# Designing a minibinder for RNA polymerase subunit sigma-24

The target is RNA polymerase subunit sigma-24 from Micrococcales.

Target sequence: MPSPPSPEERFTALFERTRLPLLAYAVRRVVDPADAADVVAETYLVAWRRLDDVPQGDEARPWLFGVARKVLANHHRGERRRVALADRLRDHLVEEVVPAFELADAGEEAPVLRAMRRLPDDDRELLRLVAWEELARDEIAVVMGRSRATVRVRLHRARKRLEKLMGELAEDPARELSSAAVQRN

Starting binder sequence: MDLEEKAEKLVELLEEAEKGDGDKKDKAKEFLKEYFSDDMYKSIVGMIDDGWSISMIILYLIIMKLIKQQ

In silico complex, binder last:
């Protein structure tokens, strides 16, 4: 019988399974891709401190996204770790993700993305978790810290709000400009 | 040599290996065996052999350094 894994072995296995989806989650939500490195590192530090709370198997991913969501909420742009190794990480990540990031920004923004910017923050996050992270309702409940029933209701509402906003933006470019001015004021 | 200095030297060797000098990959593994714990050696050699990007190995090193400081 093999010995039970040490905490370090359990953490390393978690890191191996989750690092890429967690990085993708962070990159999609920061303005500067270099900030994603700090978000991911801080998320894993929380996971280490709470290693016994991390679910086994595929359920670890939504748990980590929940931690990352809280880390992102408290993250301040430009507050990066000032150590040589962190700078190297940021440089390598920028080289790895910037071509894909620039390619995604090259065209006109899709109407759905414009409509999503006008949604409340939680509605937008619910729709992103479905569309980008492809999470099921149970997993979204974990990320958001809500019940499955609440997620179901809010997701339905978020979809309806998105549909309404897309219809409004398609009908009236001048109203689109007027609404943006009021919102920014 | 503290852990940050060891990690920086390791990253140097991995960056040189990425430039196509396969001899530097073997030197990185020798450096790991000499200066890192057996557990970290096994983990990082596995990452190198599995073709992980340098960025992911650096991220792991940063996290392990921060963990050991707590």
């Amino acid at each position: 019988m093999p010995s039970p894994p040490s905490p370090e072995e359990r953490f390393t296995a978690l890191f191996e399974r989750t690092r890429l989806p967690l990085l993708a989650y962070a990159v999609r939500r920061v303005v500067d891709p270099a900030d994603a490195a700090d978000v991911v590192a801080e998320t894993y530090l929380v996971a280490w401190r709470r290693l016994d709370d991390v679910p086994q198997g595929d359920e670890a991913r939504p748990w980590l996204f929940g931690v990352a969501r809280k880390v992102l909420a408290n993250h301040h742009r430009g507050e990066r770790r000032r150590v040589a190794l962190a700078d190297r990480l940021r440089d390598h990540l920028v080289e790895e993700v910037v071509p894909a990031f620039e390619l995604a920004d090259a065209g006109e923004e899709a109407p759905v993305l414009r409509a999503m910017r006008r949604l409340p923050d939680d509605d937008r996050e619910l729709l992103r978790l479905v569309a980008w992270e492809e999470l099921a309702r149970d997993e979204i409940a974990v990320v958001m810290g809500r019940s499955r029933a609440t997620v179901r209701v809010r997701l339905h509402r978020a979809r309806k709000r998105l549909e309404k906003l897309m219809g409004e933006l398609a009908e009236d470019p001048a109203r689109e400009l007027s609404s943006a001015a009021v919102q920014r004021n | 040599m503290d852990l940050e200095e060891k990690a920086e030297k390791l990253v140097e060797l991995l960056e040189e290996a990425e430039k196509g000098d396969g001899d530097k990959k073997d030197k990185a593994k020798e450096f790991l065996k000499e200066y890192f714990s057996d557990d970290m050696y096994k983990s990082i050699v596995g990452m190198i052999d599995d073709g992980w990007s340098i960025s992911m190995i650096i991220l792991y090193l940063i996290i392990m350094k921060l963990i050991k400081q707590q």

Every structure and binding outcome here comes from computation, not from experiment.

## The fourth helix and its neighbors

If L59I/K68F goes into the starting binder, is the complex more or less stable? Far less stable, by prediction. On the binder's fourth helix, Leu59 nestles among target Phe15, Val40, Ala41 and Leu89, while Lys68 forms a salt bridge with target Glu8. Isoleucine may fit that pocket poorly, and phenylalanine cannot pair charges, but the variant has no reliable modelled position in which to check either idea. The starting design remains the template, the best so far, on which the next round builds.

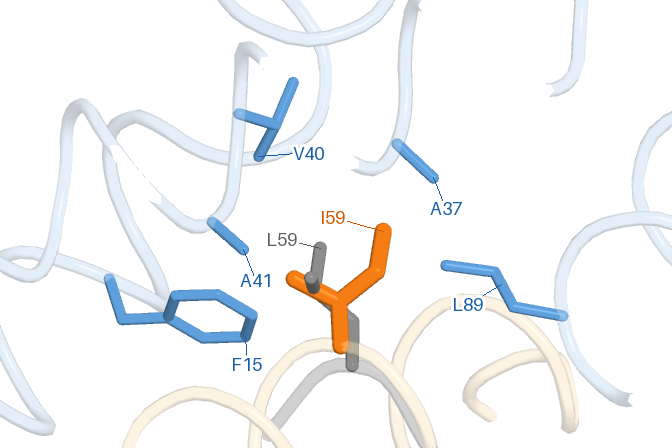
L59I is shown with the old side chain gray, the new one orange, and target Phe15, Val40, Ala41 and Leu89 blue. Dashes in these pictures mark polar contacts in a single prediction; only those that persist from model to model count as bonds in the text.

Is binding diminished in the E4D/E15Y/I54L variant? Yes, predicted binding falls, and the template stays. On the binder's first helix, Glu15 makes a salt bridge with target Arg88 and a hydrogen bond to His92, whereas tyrosine only rests against His92. That loss may explain the decline, although binder Glu8 gains its own bridge to Arg88. Binder position 4 loses a faint contact with target Ala84, and position 54 stays against His92.

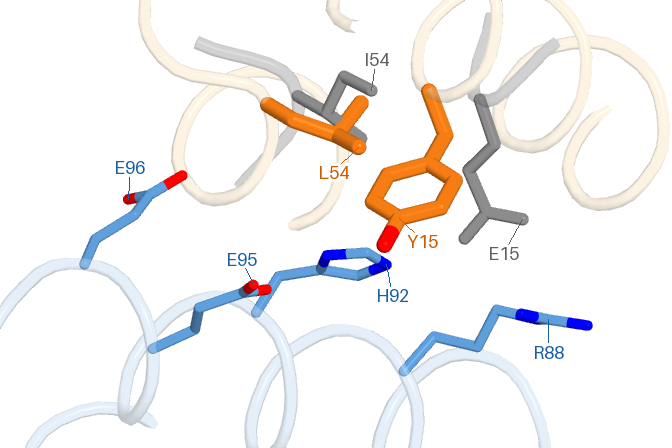
E15Y and I54L appear with target Arg88, His92, Glu95 and Glu96.

Is I54H/Y60M bad news for binding? Yes, predicted binding suffers badly, and neither swap is kept. In the template, Ile54 leans on target His92, and Tyr60 lies against target Thr12 and Phe15, hydrogen-bonding to the threonine. The variant cannot be placed with confidence, so added polarity at 54 and the missing ring at 60 are both suspects.

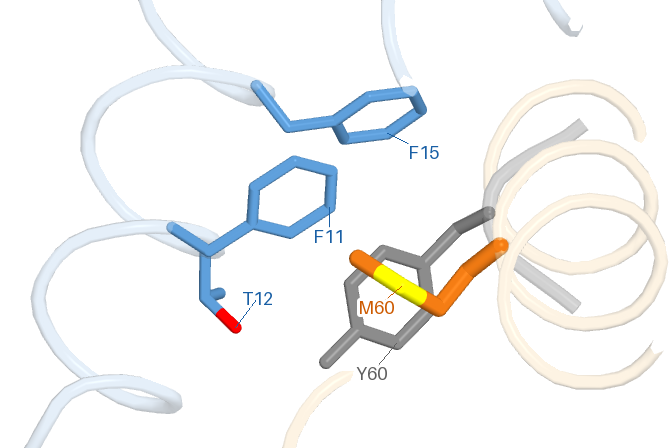
Y60M is shown beside target Phe11, Thr12 and Phe15.

Which word describes the binding consequence of E15D/W52E/L61V? Decline, predicted to be steep, so the template stands. Binder Trp52, in a loop, covers target Phe15, Glu16 and Arg19. Glutamate would remove that broad surface and might repel Glu16. The shorter binder Asp15 may also fall short of target Arg88, while binder Leu61 has no stable contact to lose. No trustworthy complex emerges to distinguish these effects.

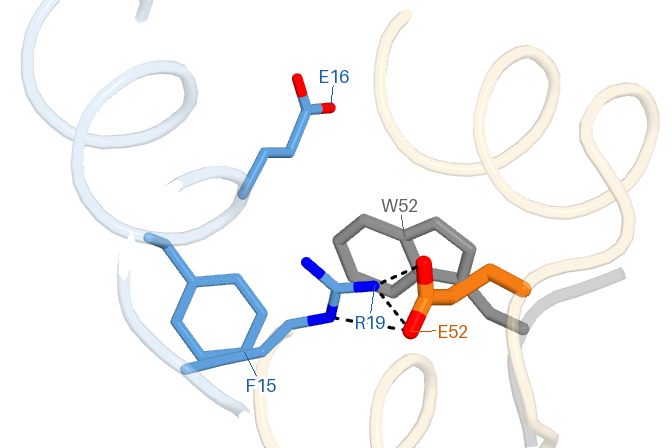
W52E is drawn with target Phe15, Glu16 and Arg19.

## The middle of the fourth helix

Suppose Y60F/I62Y is present: does the design become a poorer binder? No, it is predicted to be a far better one, and it becomes the template. Binder Ile62 touches target Leu85 and Leu89, whereas Tyr62 spans Ala41, Leu85 and Ala86, plausibly filling space beside the small alanines. Binder Phe60 still meets target Thr12 and Phe15, without the hydrogen bond. Elsewhere, binder Ala7, Ile63 and Gln70 gain contacts with target Leu85, Ala41 and Leu45, respectively. The credit belongs to the pair of swaps.

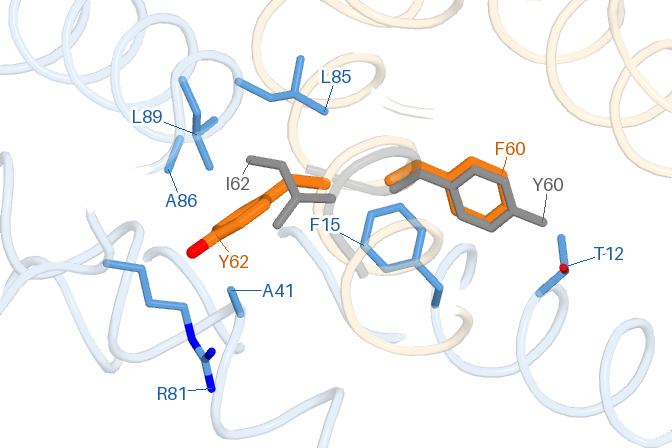
Y60F and I62Y appear among target Thr12, Phe15, Ala41, Leu85, Ala86 and Leu89.

With F60S/Y62S, would you call the binder stronger or weaker? Much weaker, by prediction, and the swaps are dropped. Small, polar serines probably cannot replace the binder's rings, Phe60 against target Thr12 and Phe15, and Tyr62 against target Ala41, Leu85 and Ala86. The variant finds no convincing place on the target.

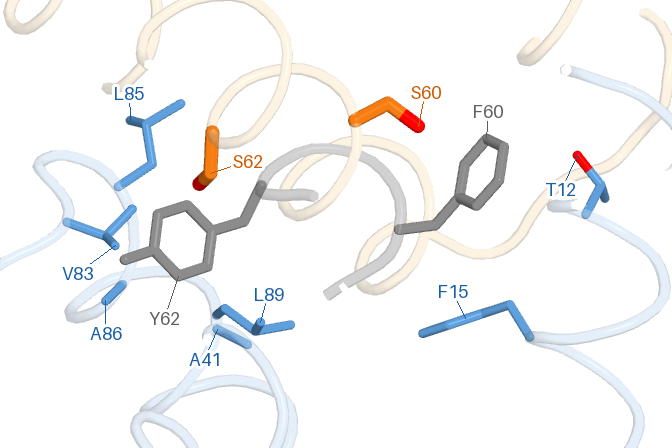
F60S and Y62S are shown with target Thr12, Phe15, Ala41, Leu85 and Ala86.

## Along the fourth helix and its flanks

Does A7K/M56N/K65N make the complex more or less stable? Far less stable in the model, so the template holds. Binder Ala7 sits against target Leu85, binder Met56 against target Arg19 and Leu20, and binder Lys65 against target Val83. Lysine may crowd the first site, and short, polar asparagines may strip packing from the others, but the variant's placement is too uncertain to tell.

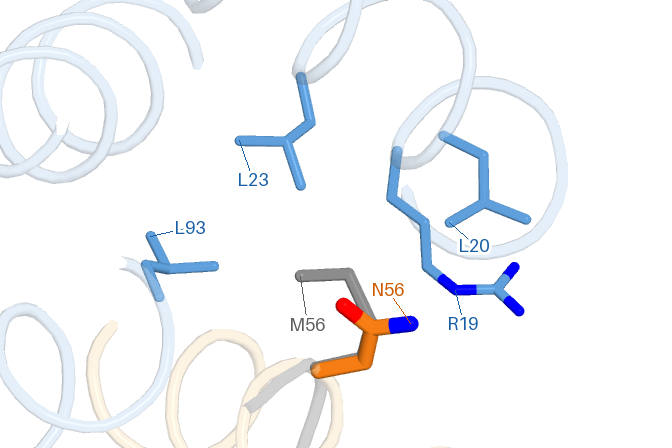
M56N, laid onto the template's pose, appears with target Arg19, Leu20, Leu23 and Leu93.

Does I67M/Q70D diminish binding? Yes, predicted binding drops sharply, and the pair is discarded. Binder Met67 touches target Phe11 and Trp48 just as isoleucine does, though its flexibility may carry a cost. At the binder's tip, Gln70 lies against target Leu45 and hydrogen-bonds to Arg49, while Asp70 merely grazes Arg49. Aspartate may be too short here despite its complementary charge.

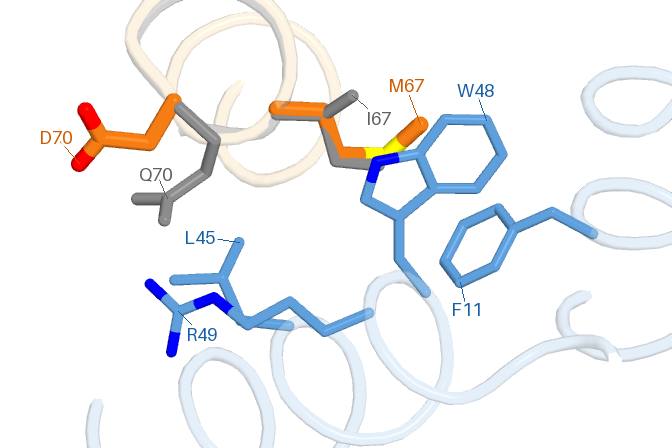
I67M and Q70D are drawn with target Phe11, Leu45, Trp48 and Arg49.

Does M56F/L61I/Y62F spell trouble for binding? Yes, predicted binding suffers greatly, and the template is unchanged. Binder Phe56 adds target Phe15, Leu23 and Leu93 to methionine's partners, but binder Phe62 gives up target Ala41 and Ala86, meeting Ala84 and Leu85. Position 61 loses a marginal touch on Leu85, and binder Glu15 and Ile54 lose packing against target His92. Extra contacts at one site may come at the expense of fit elsewhere.

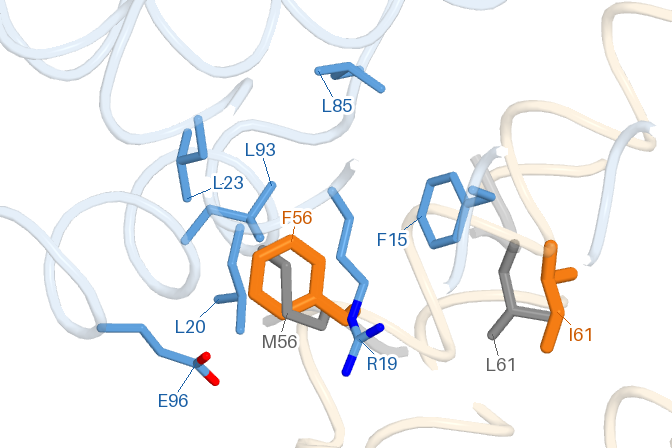
M56F and L61I appear with target Phe15, Arg19, Leu20, Leu23, Leu85 and Leu93.

What does S43K/Y62V bring for binding? Decline, a large one by prediction, so neither swap carries forward. Position 43, on the binder's third helix, only brushes the target as either serine or lysine. Binder Val62 keeps target Leu85 but loses Ala41 and Ala86, making its shorter reach the likelier cause.

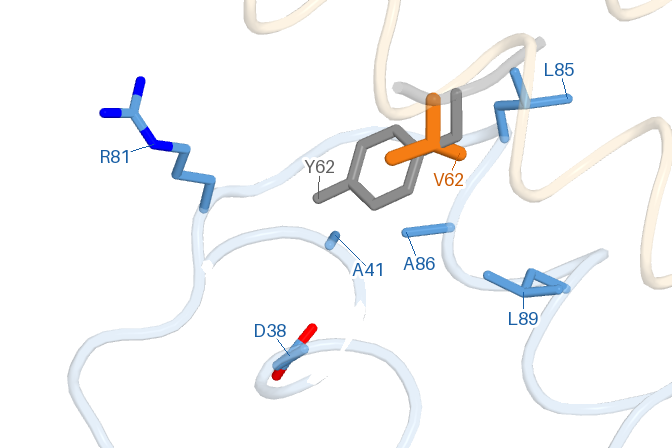
Y62V is shown among target Ala41, Arg81, Leu85, Ala86 and Leu89.

Suppose the binder carries I54L/S55A/I63V: is it poorer for it? No, it is predicted to bind better, and this is the new template. Binder Leu54 keeps the contact with target His92. Binder Ala55 gives up serine's hydrogen bond to target Glu96 but meets His92 as well as Leu93. Binder Val63 retains target Phe11, Ala41 and Tyr44 while releasing Phe15. Smaller side chains may seat the helix more comfortably, though the contacts do not clearly explain the gain.

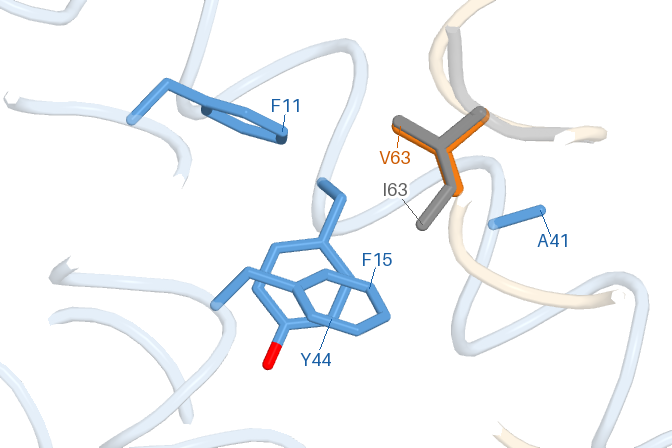
I63V is drawn with target Phe11, Phe15, Ala41 and Tyr44.

## Around target Leu85

Does E8L/K65Y give a stronger or weaker binder? Stronger, by prediction, and both swaps join the template. On the binder's first helix, Glu8 only skims target Ala84, Leu85 and Arg88, whereas leucine settles against Ala84 and Leu85. On the fourth, Tyr65 turns lysine's glancing contacts with target Val83 and Leu85 into packing. This nonpolar patch seems to prefer hydrophobic surface to charge, though neither swap is tested alone.

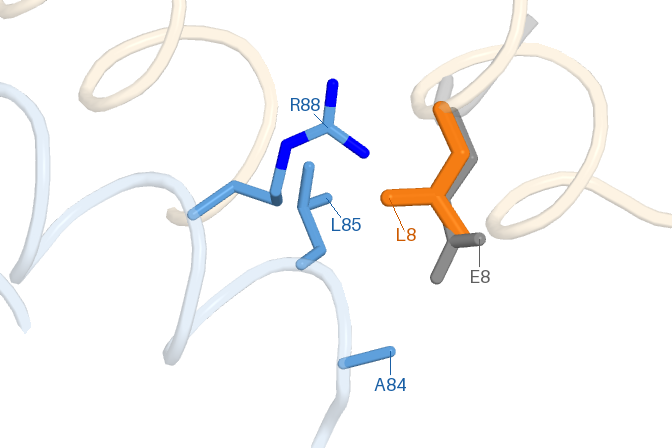
E8L appears beside target Ala84, Leu85 and Arg88.

If E4Q/Y65L goes in, is the complex more or less stable? About equally stable in the model, so the template is retained. Binder Gln4 hydrogen-bonds to the backbone of target Ala84 and Leu85 as glutamate does, suggesting the charge is dispensable. Binder Leu65 has only a light hold on target Val83 and Leu85, but binder Ile58 gains contact with Leu85, perhaps compensating.

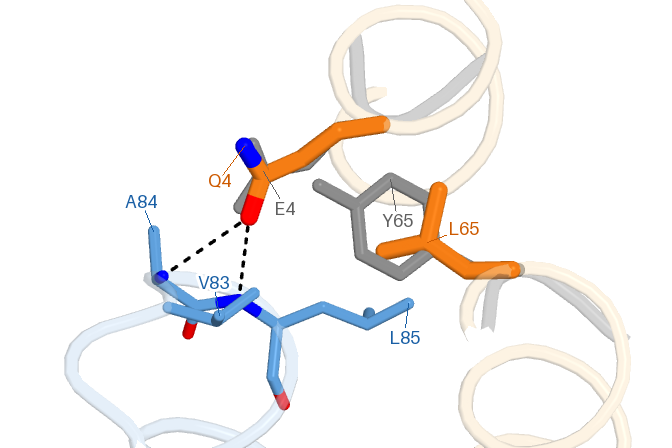
E4Q and Y65L are shown with target Val83, Ala84 and Leu85.

Is binding diminished with M56Y/Y65E? Yes, it is predicted to weaken, and the swaps are left out. Binder Tyr56 adds target Leu23 to its contacts with Arg19 and Leu20, while binder Glu65 loses hold of target Val83 and Leu85. A charge beside that nonpolar patch may be the problem, as may a bulky ring at 56.

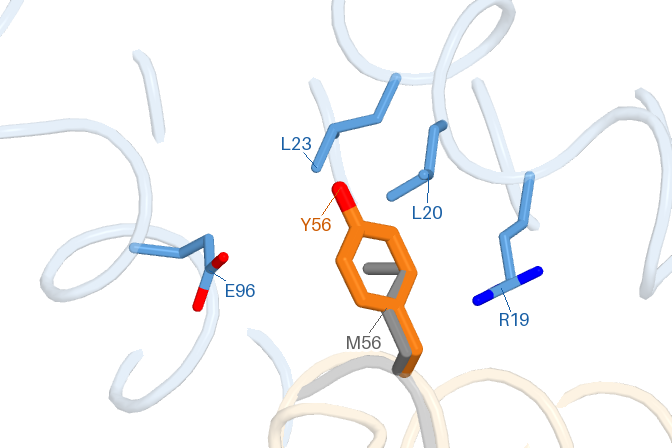
M56Y is drawn with target Arg19, Leu20, Leu23 and Glu96.

Is L8I/Y62I bad news for binding? Yes, predicted binding falls a long way, and the template stays. Binder Ile8 keeps target Ala84 but loses Leu85, and binder Ile62 keeps target Leu85, Ala86 and Leu89 but loses Ala41. Hydrogen bonds from binder Glu4 to target Leu85 and binder Gln70 to target Arg49 also disappear. A new salt bridge between binder Glu12 and target Arg88 apparently cannot offset these losses.

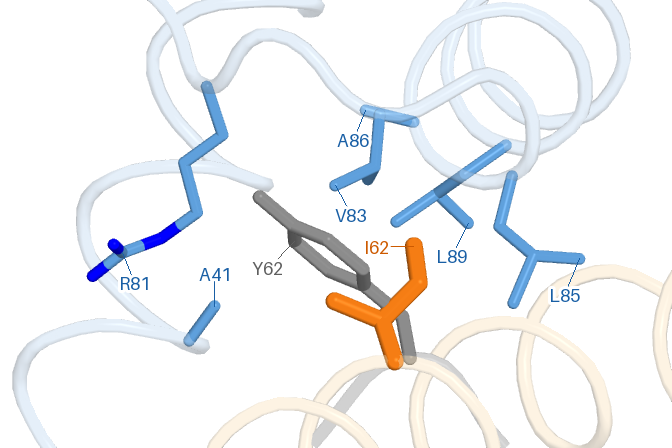
Y62I appears among target Ala41, Leu85, Ala86 and Leu89.

## The whole interface

The best design carries E8L/I54L/S55A/Y60F/I62Y/I63V/K65Y. Its interface is modelled with confidence, and it is predicted to bind far better than the starting design.

Final binder sequence: MDLEEKALKLVELLEEAEKGDGDKKDKAKEFLKEYFSDDMYKSIVGMIDDGWSLAMIILFLYVMYLIKQQ

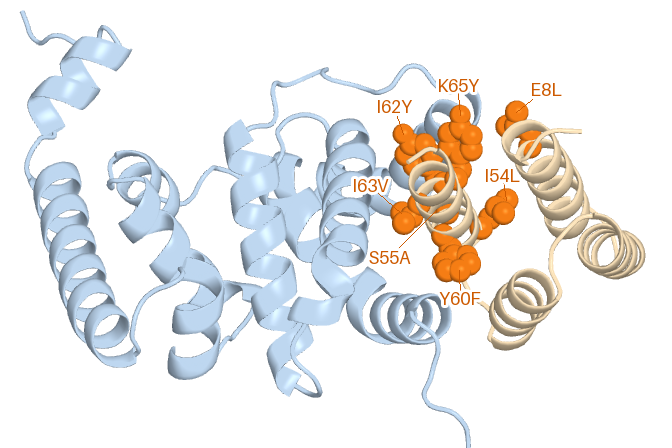
The final complex shows the target in pale blue, the binder in pale orange, and side chains that differ from the start as orange spheres.

The predictions favor a largely hydrophobic fourth helix on the binder. Its Leu59, Phe60, Val63 and Ile67 cover the target surface formed by Phe11, Phe15, Ala41, Tyr44 and Trp48, while its Leu54 and small Ala55 meet target His92. Tyrosine is favored at binder position 62, where it is the only residue tried that is seen to link target Ala41 with Leu85. Around Leu85, the favored binder residues are leucine at 8 and tyrosine or leucine at 65. At the edges, the better designs keep Trp52 and Met56 for packing, Glu15 for target Arg88, and Gln70 for target Arg49.

The predictions disfavor small polar or charged residues at the binder's packing sites, shorter side chains at 62, and possibly rings at 56, even when these add contacts. Because every round combines swaps, each preference at a single position remains an inference.